# Editing a nanobody against a RelE/StbE mRNA interferase

The starting design is a nanobody that rests CDR1, CDR2 and part of its framework against the helices of the Dyadobacter mRNA interferase RelE/StbE, while CDR3 pairs with a target strand, backbone to backbone. All structures and changes in binding described here are computed, not measured.

Target: MKYKVSYAKRALKELSKLPSKAVGQMVKKINSLAENPYQAGVRKLTDTDEIYRARVGNYRILYEINDGELHVIIVAIGDRKDVYSR

Starting nanobody: QWQLVESGGGLVQAGGSLRLSCTASGFTGRIDIMGWYRQTAGNEREWVAFIFSNGSTKYADSVKGRFTISRDNAKNTVYLQMNSLKPEDTAVYYCAALVNLGSRTQHWGQGTPVTVSS

Here is the predicted structure of the unmutated complex.
């Protein structure tokens, strides 16, 4: 089963700032989630909403499932290296 | 009703070049990202390149330095200049666009086959 993919404006902006290698990893993961948004390793963030988090290397995807659509809300929070530097 | 229309695919010898184009025909809205994927039989689609509305480009490692993506915003057209082609570049190439029509949804073209012979 394949979900339709959509992106929040914020997620697009974040995607545009990623290095090319990270873009490749991210879109591969998003396409995988569109086939199975409930795959192992994802975390449901609330009891009542269909909001989930998945990991992609040092990045995270926040997404929502609604009526056959996978809506990407947030992509990233920076590289693990950047996290430790702060 | 609008659609993504690809062209420029074909048969080429290794070391040769092809230029793919894709037009969002009949579309009047904003296109945030245009890009290319490719697919071989029995495999999932592989990302090739994106170009963002601000002109920023991103490339898969396998094509970096050989392929160049560009866009003509006035024509809602994206191009993929493919140089130094290898047999491994043989695939069906799909245009992709992320359009804003109330929500930002990903859309696909029909695909254009590219065959690189050795």

Numbering runs sequentially along each chain and follows no antibody scheme. Each design is compared with the current lead, the best so far, which at first is the start.

## K58Y

Problem: What happens when tyrosine replaces K58 in CDR2?

Solution: K58Y is predicted to diminish binding sharply. The lysine hydrogen-bonds to the backbone of target S16 and L18, at a helix end, and lies against S20 and V23. The tyrosine design has no reliable pose, so its contacts cannot be read.

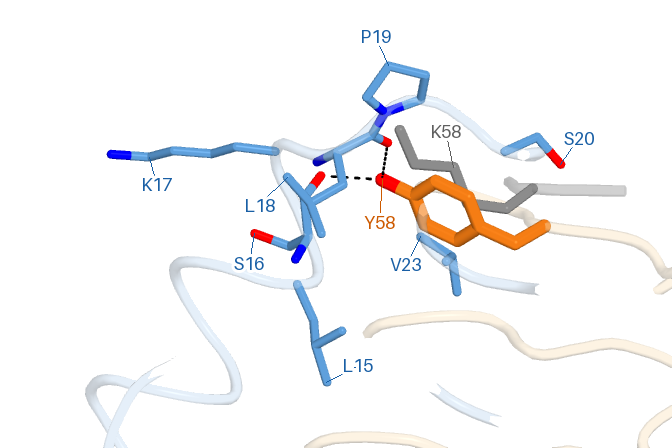
K58Y is shown near target S16, L18 and S20, with the old side chain gray, the new one orange and target residues blue. Each close-up shows one of several predicted models, with close polar atoms joined by dashes; the description keeps to bonds found in a majority of the models.

## K58S/Y59T

Problem: How do two small hydroxyl residues fare in CDR2?

Solution: K58S/Y59T underperforms in silico. T59 keeps the backbone hydrogen bond to target S20, and S58 still meets S20 and V23. The bonds to target S16 and L18 vanish, probably because serine is too short, though neither edit is tested alone.

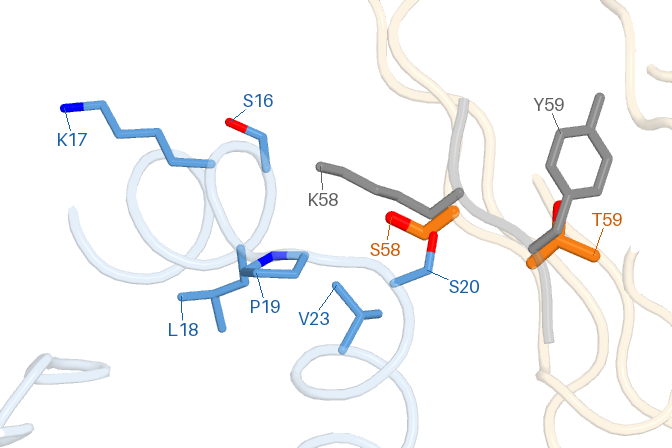
K58S/Y59T appears beside target S16, L18, S20 and V23.

## T105F

Problem: What does a ring at CDR3 position 105 do?

Solution: T105F is computed to be unfavorable. Threonine only grazes target V5 and S6, whereas phenylalanine leans on K4 and E69. These charged residues may be poor partners for a hydrophobic ring.

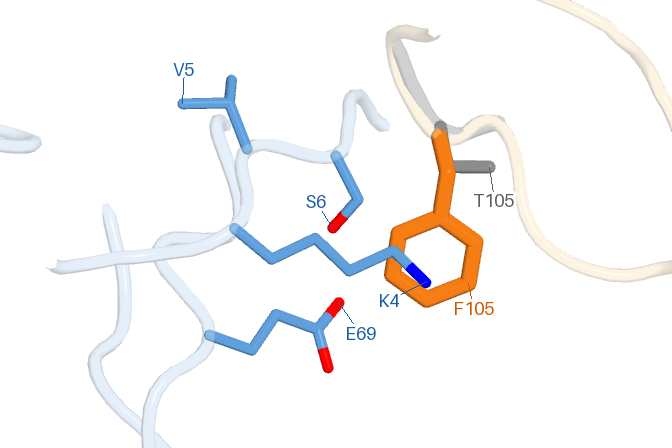
T105F is drawn with target K4, V5, S6 and E69.

## F52Y

Problem: What follows from adding a hydroxyl to F52 in CDR2?

Solution: The calculation disfavors F52Y. The ring stays against target S16 but trades packing on L15 for a hydrogen bond to its backbone, and binder K58 loses contact with target V23. That bond, and another from binder Q106 to target Y7, apparently fail to repay the lost packing.

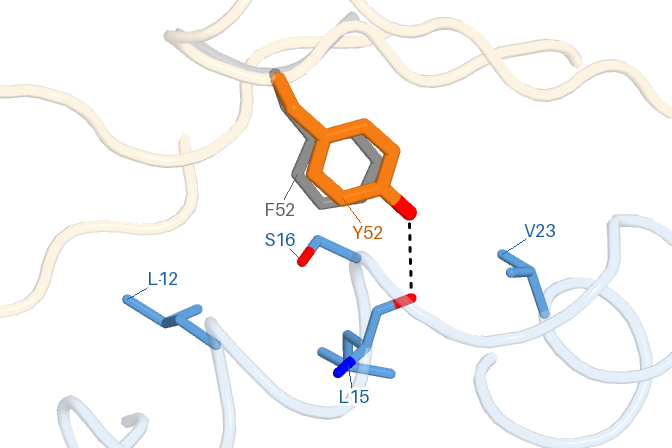
F52Y sits near target L12, L15 and S16.

## S56Q/R104Y

Problem: How do glutamine in CDR2 and tyrosine in CDR3 fare together?

Solution: S56Q/R104Y is predicted to boost binding and becomes the current lead. Q56 hydrogen-bonds to the backbone of target S16, where serine has no lasting contact. Y104 keeps arginine's backbone pairing with target Y7 and its packing on Y7 and K9, and adds L12. Either edit could contribute.

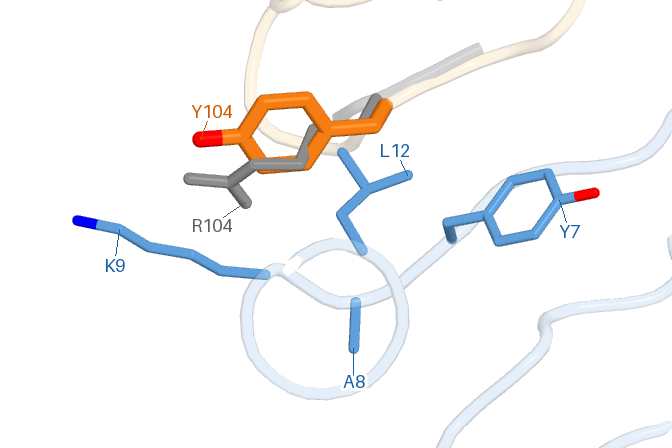
R104Y is shown with target Y7, K9 and L12.

## Y104F

Problem: What if binder Y104 becomes phenylalanine?

Solution: Y104F is computed to be about neutral, so tyrosine stays. Contacts with target Y7, K9 and L12 all persist, suggesting that the hydroxyl adds little.

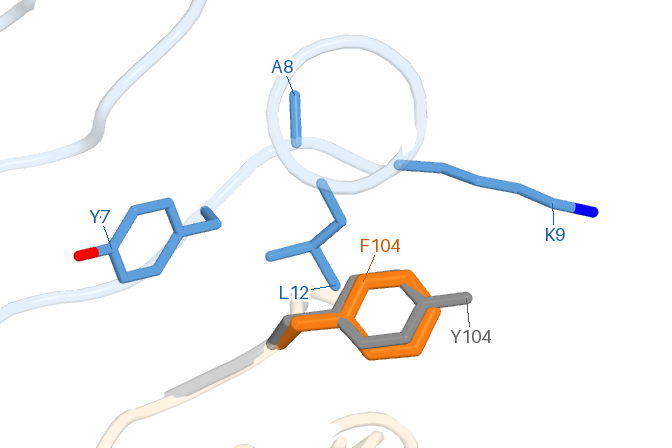
Y104F appears beside target Y7, K9 and L12.

## Y104M

Problem: How does methionine compare at the same position?

Solution: Y104M is expected to be a much weaker binder. Backbone pairing and packing on target Y7 and L12 survive, but contact with K9 goes. A flexible chain may cover this patch less well than a flat ring.

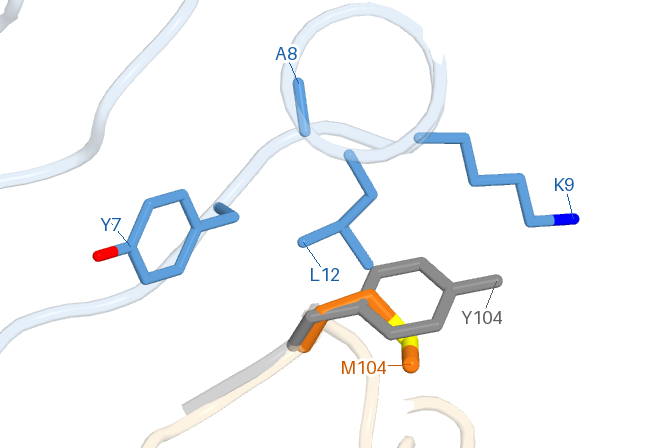
Target Y7, K9 and L12 accompany Y104M.

## L98R

Problem: What does arginine do at CDR3 position 98?

Solution: L98R is strongly disfavored by the calculation. Leucine touches target Y7 and L12, while arginine keeps only Y7, probably bringing charge into a hydrophobic spot. Binder R30 also ends up near the like-charged target K9, and binder Q56 and Q106 lose their S16 bond and V5 packing, respectively.

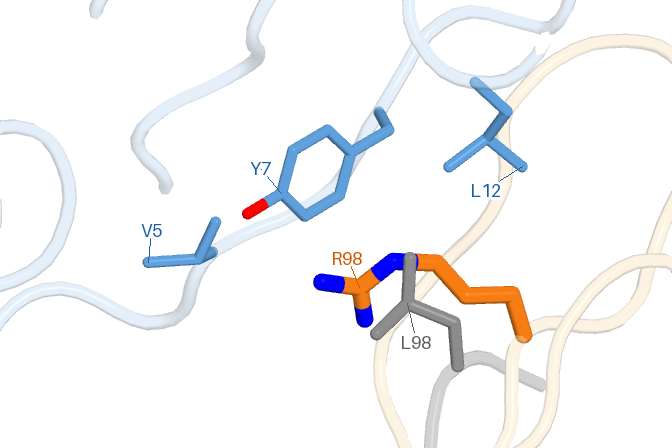
L98R is drawn with target V5, Y7 and L12.

## Y59R

Problem: And what does arginine do at CDR2 position 59?

Solution: Y59R leaves predicted binding about the same and is not kept. In the current lead, tyrosine merely brushes target S20. Arginine hydrogen-bonds to it through the backbone, which needs no particular side chain.

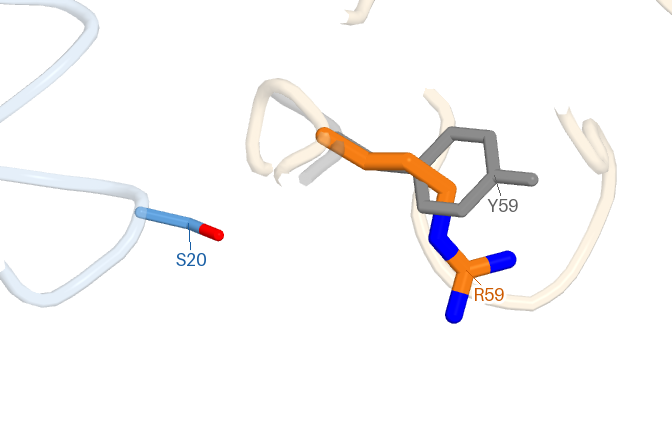
Y59R is shown beside target S20.

## Y104L

Problem: How does leucine compare with binder Y104?

Solution: Y104L is computed to be unfavorable. Leucine retains the backbone pairing and touches target K9, but loses packing on Y7 and L12. Although binder Q106 gains a hydrogen bond to target Y7, hydrophobicity alone seems no substitute for the ring.

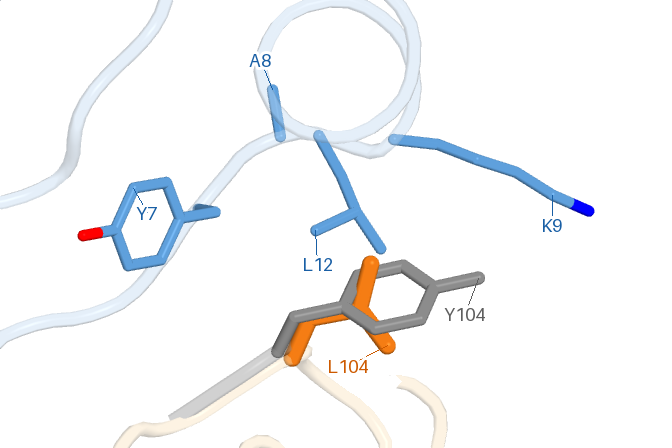
Y104L sits near target Y7, K9 and L12.

## I33W/F50P

Problem: What comes of tryptophan in CDR1 with proline in CDR2?

Solution: I33W/F50P underperforms badly in silico. Phenylalanine's packing on target V23 and V27 disappears, as does isoleucine's light touch on L12 and L15, and neither replacement holds a contact. Proline may also distort the binder's strand, but the two effects cannot be separated.

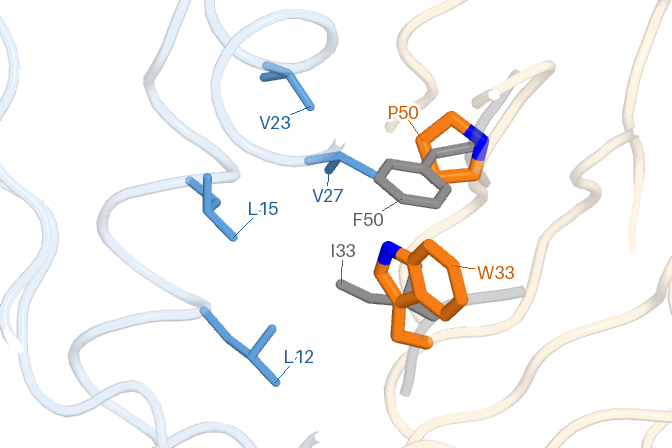
I33W/F50P appears with target L12, L15, V23 and V27.

## F50M/Y104Q

Problem: What if flexible chains replace binder F50 and Y104?

Solution: F50M/Y104Q is predicted to diminish binding. M50 holds target V23 but not V27, and Q104 holds Y7 and L12 but not K9. Each seems to cover less of the target than the ring it replaces.

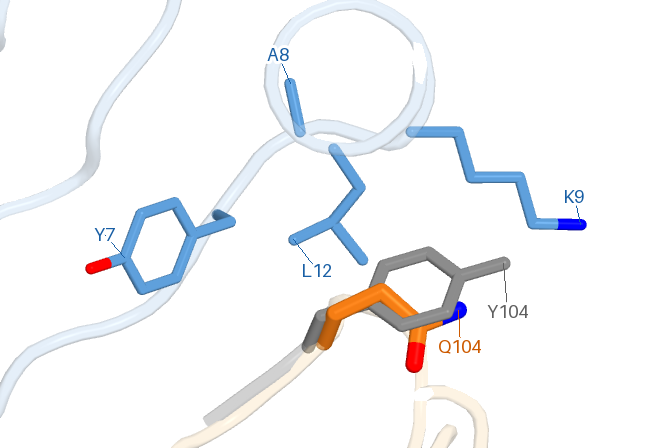
Y104Q is shown with target Y7, K9 and L12.

## I33Q

Problem: How does a polar side chain fare at CDR1 position 33?

Solution: I33Q is favored by the calculation and is carried forward. Like isoleucine, glutamine only skims target L12 and L15. Binder F52 gains packing on target L12, while binder Q106 loses it on V5. These contacts do not clearly explain the gain.

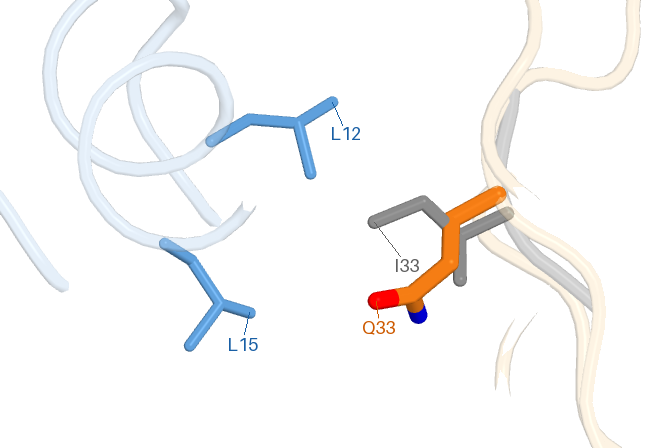
I33Q is drawn beside target L12 and L15.

## F52R/S103P

Problem: What do arginine in CDR2 and proline in CDR3 do together?

Solution: F52R/S103P is expected to be a weaker binder. R52 hydrogen-bonds to target S16 in place of the ring's packing on L12 and S16, and P103 settles more closely on S6. Binder D32 loses target L12, and binder F50 loses V23 and V27. These hydrophobic losses plausibly outweigh new contacts with target K28 and V5.

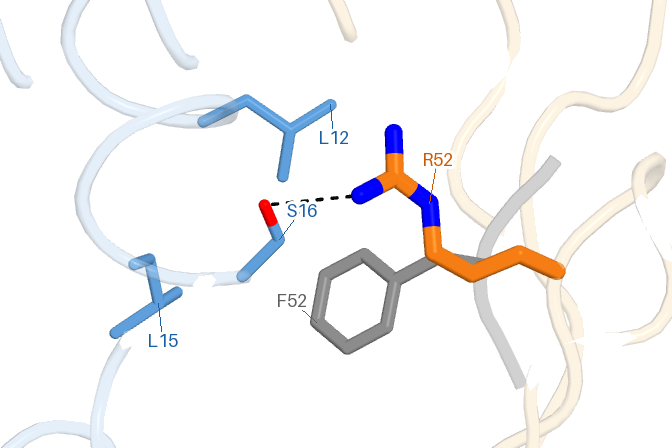
F52R appears near target L12, L15 and S16.

## N100D/S103Q

Problem: What happens with aspartate and glutamine in CDR3?

Solution: N100D/S103Q outperforms the current lead in silico and replaces it. Where serine only grazes target S6, the longer Q103 reaches I73. Binder Q106 regains packing on target V5, though binder W47 loses S20. Neither residue at 100 has a steady contact, but aspartate's charge might suit this lysine-rich surface, so the credit remains open.

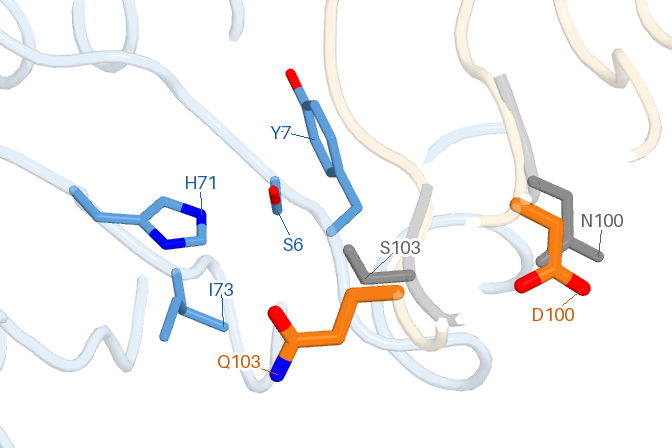
N100D/S103Q is shown with target S6, Y7, H71 and I73.

## F50I

Problem: How does isoleucine compare with F50 in CDR2?

Solution: The calculation disfavors F50I. Phenylalanine rests on target V23 and V27, which isoleucine scarcely reaches, and binder F52 shifts from target L12 to L15. The ring's reach appears to matter.

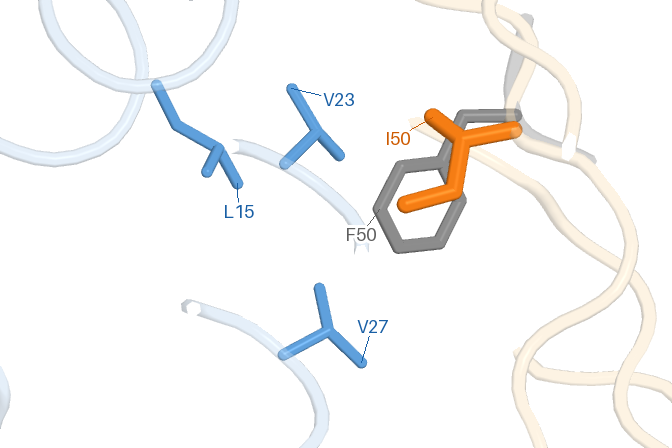
F50I sits beside target L15, V23 and V27.

## K58N/Y104A

Problem: What follows from asparagine in CDR2 and alanine in CDR3?

Solution: K58N/Y104A is computed to be unfavorable. N58 lacks lysine's hydrogen bonds to the backbone of target S16 and L18. A104 preserves the pairing with target Y7 but gives up K9 and L12. Both losses may count.

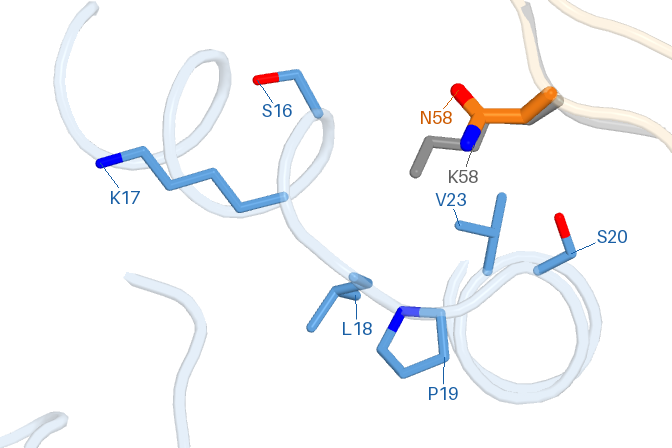
K58N is drawn with target S16, L18, S20 and V23.

## Q56H

Problem: What does histidine do at CDR2 position 56?

Solution: Q56H performs about equally in silico, and glutamine stays. Histidine loses the hydrogen bond to the backbone of target S16 and finds no steady partner, suggesting that this bond contributes little.

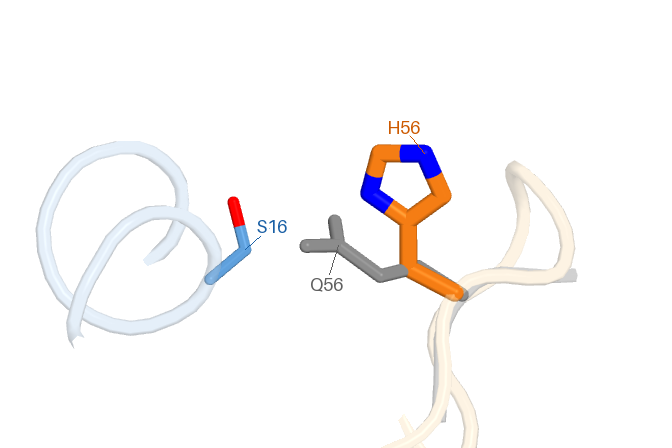
Q56H appears next to target S16.

## F50T/Y104A

Problem: How do threonine in CDR2 and alanine in CDR3 fare together?

Solution: F50T/Y104A is predicted to diminish binding. T50 lets go of target V23 and V27. A104 still pairs with target Y7 and here touches L12, but loses K9. Among other shifts, binder Q56 loses its bond to target S16. Reduced packing is a likely cause.

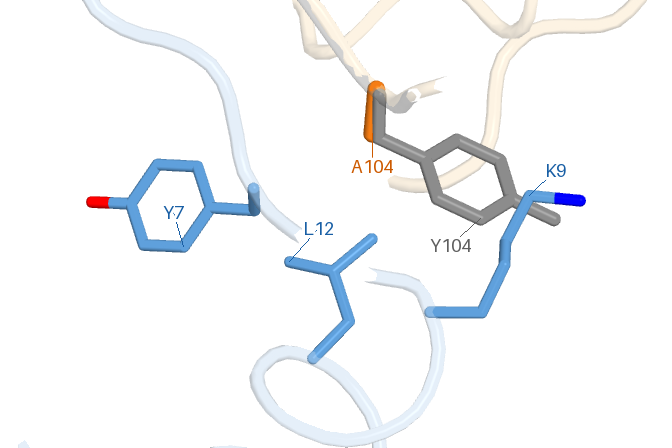
Y104A is shown near target Y7, K9 and L12.

## I33Q/S56Q/N100D/S103Q/R104Y

The best design overall carries these five edits and is expected to be a much stronger binder than the start.

Final nanobody: QWQLVESGGGLVQAGGSLRLSCTASGFTGRIDQMGWYRQTAGNEREWVAFIFSNGQTKYADSVKGRFTISRDNAKNTVYLQMNSLKPEDTAVYYCAALVDLGQYTQHWGQGTPVTVSS

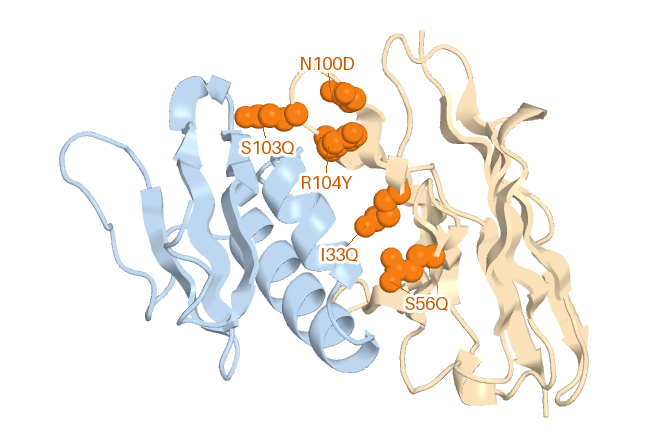
The final complex shows the target in pale blue and the binder in pale orange, with side chains that differ from the start as orange spheres.

## What this target wants from a binder

The predictions favor broad hydrophobic cover over two patches. Target V23 and V27 take the binder's aromatic W47 and F50, with Y37 also on V27. Around target L12, the preferred binder residues are phenylalanine at 52, leucine at 98, and tyrosine or phenylalanine at 104.

Polar anchors flank this packing. Lysine at binder 58 reaches the backbone of target S16 and L18, while the backbones of binder 104 and 106 pair with target Y7 and V5. The calculation also favors the binder's Q33 and its D100 and Q103 together, and tolerates the single swaps tried at 56 and 59.

It disfavors designs that shrink binder F50, replace K58, remove the ring at 104, add polarity at 52, or place arginine at 98 or phenylalanine at 105. In these models, a new hydrogen bond tends not to make up for lost packing.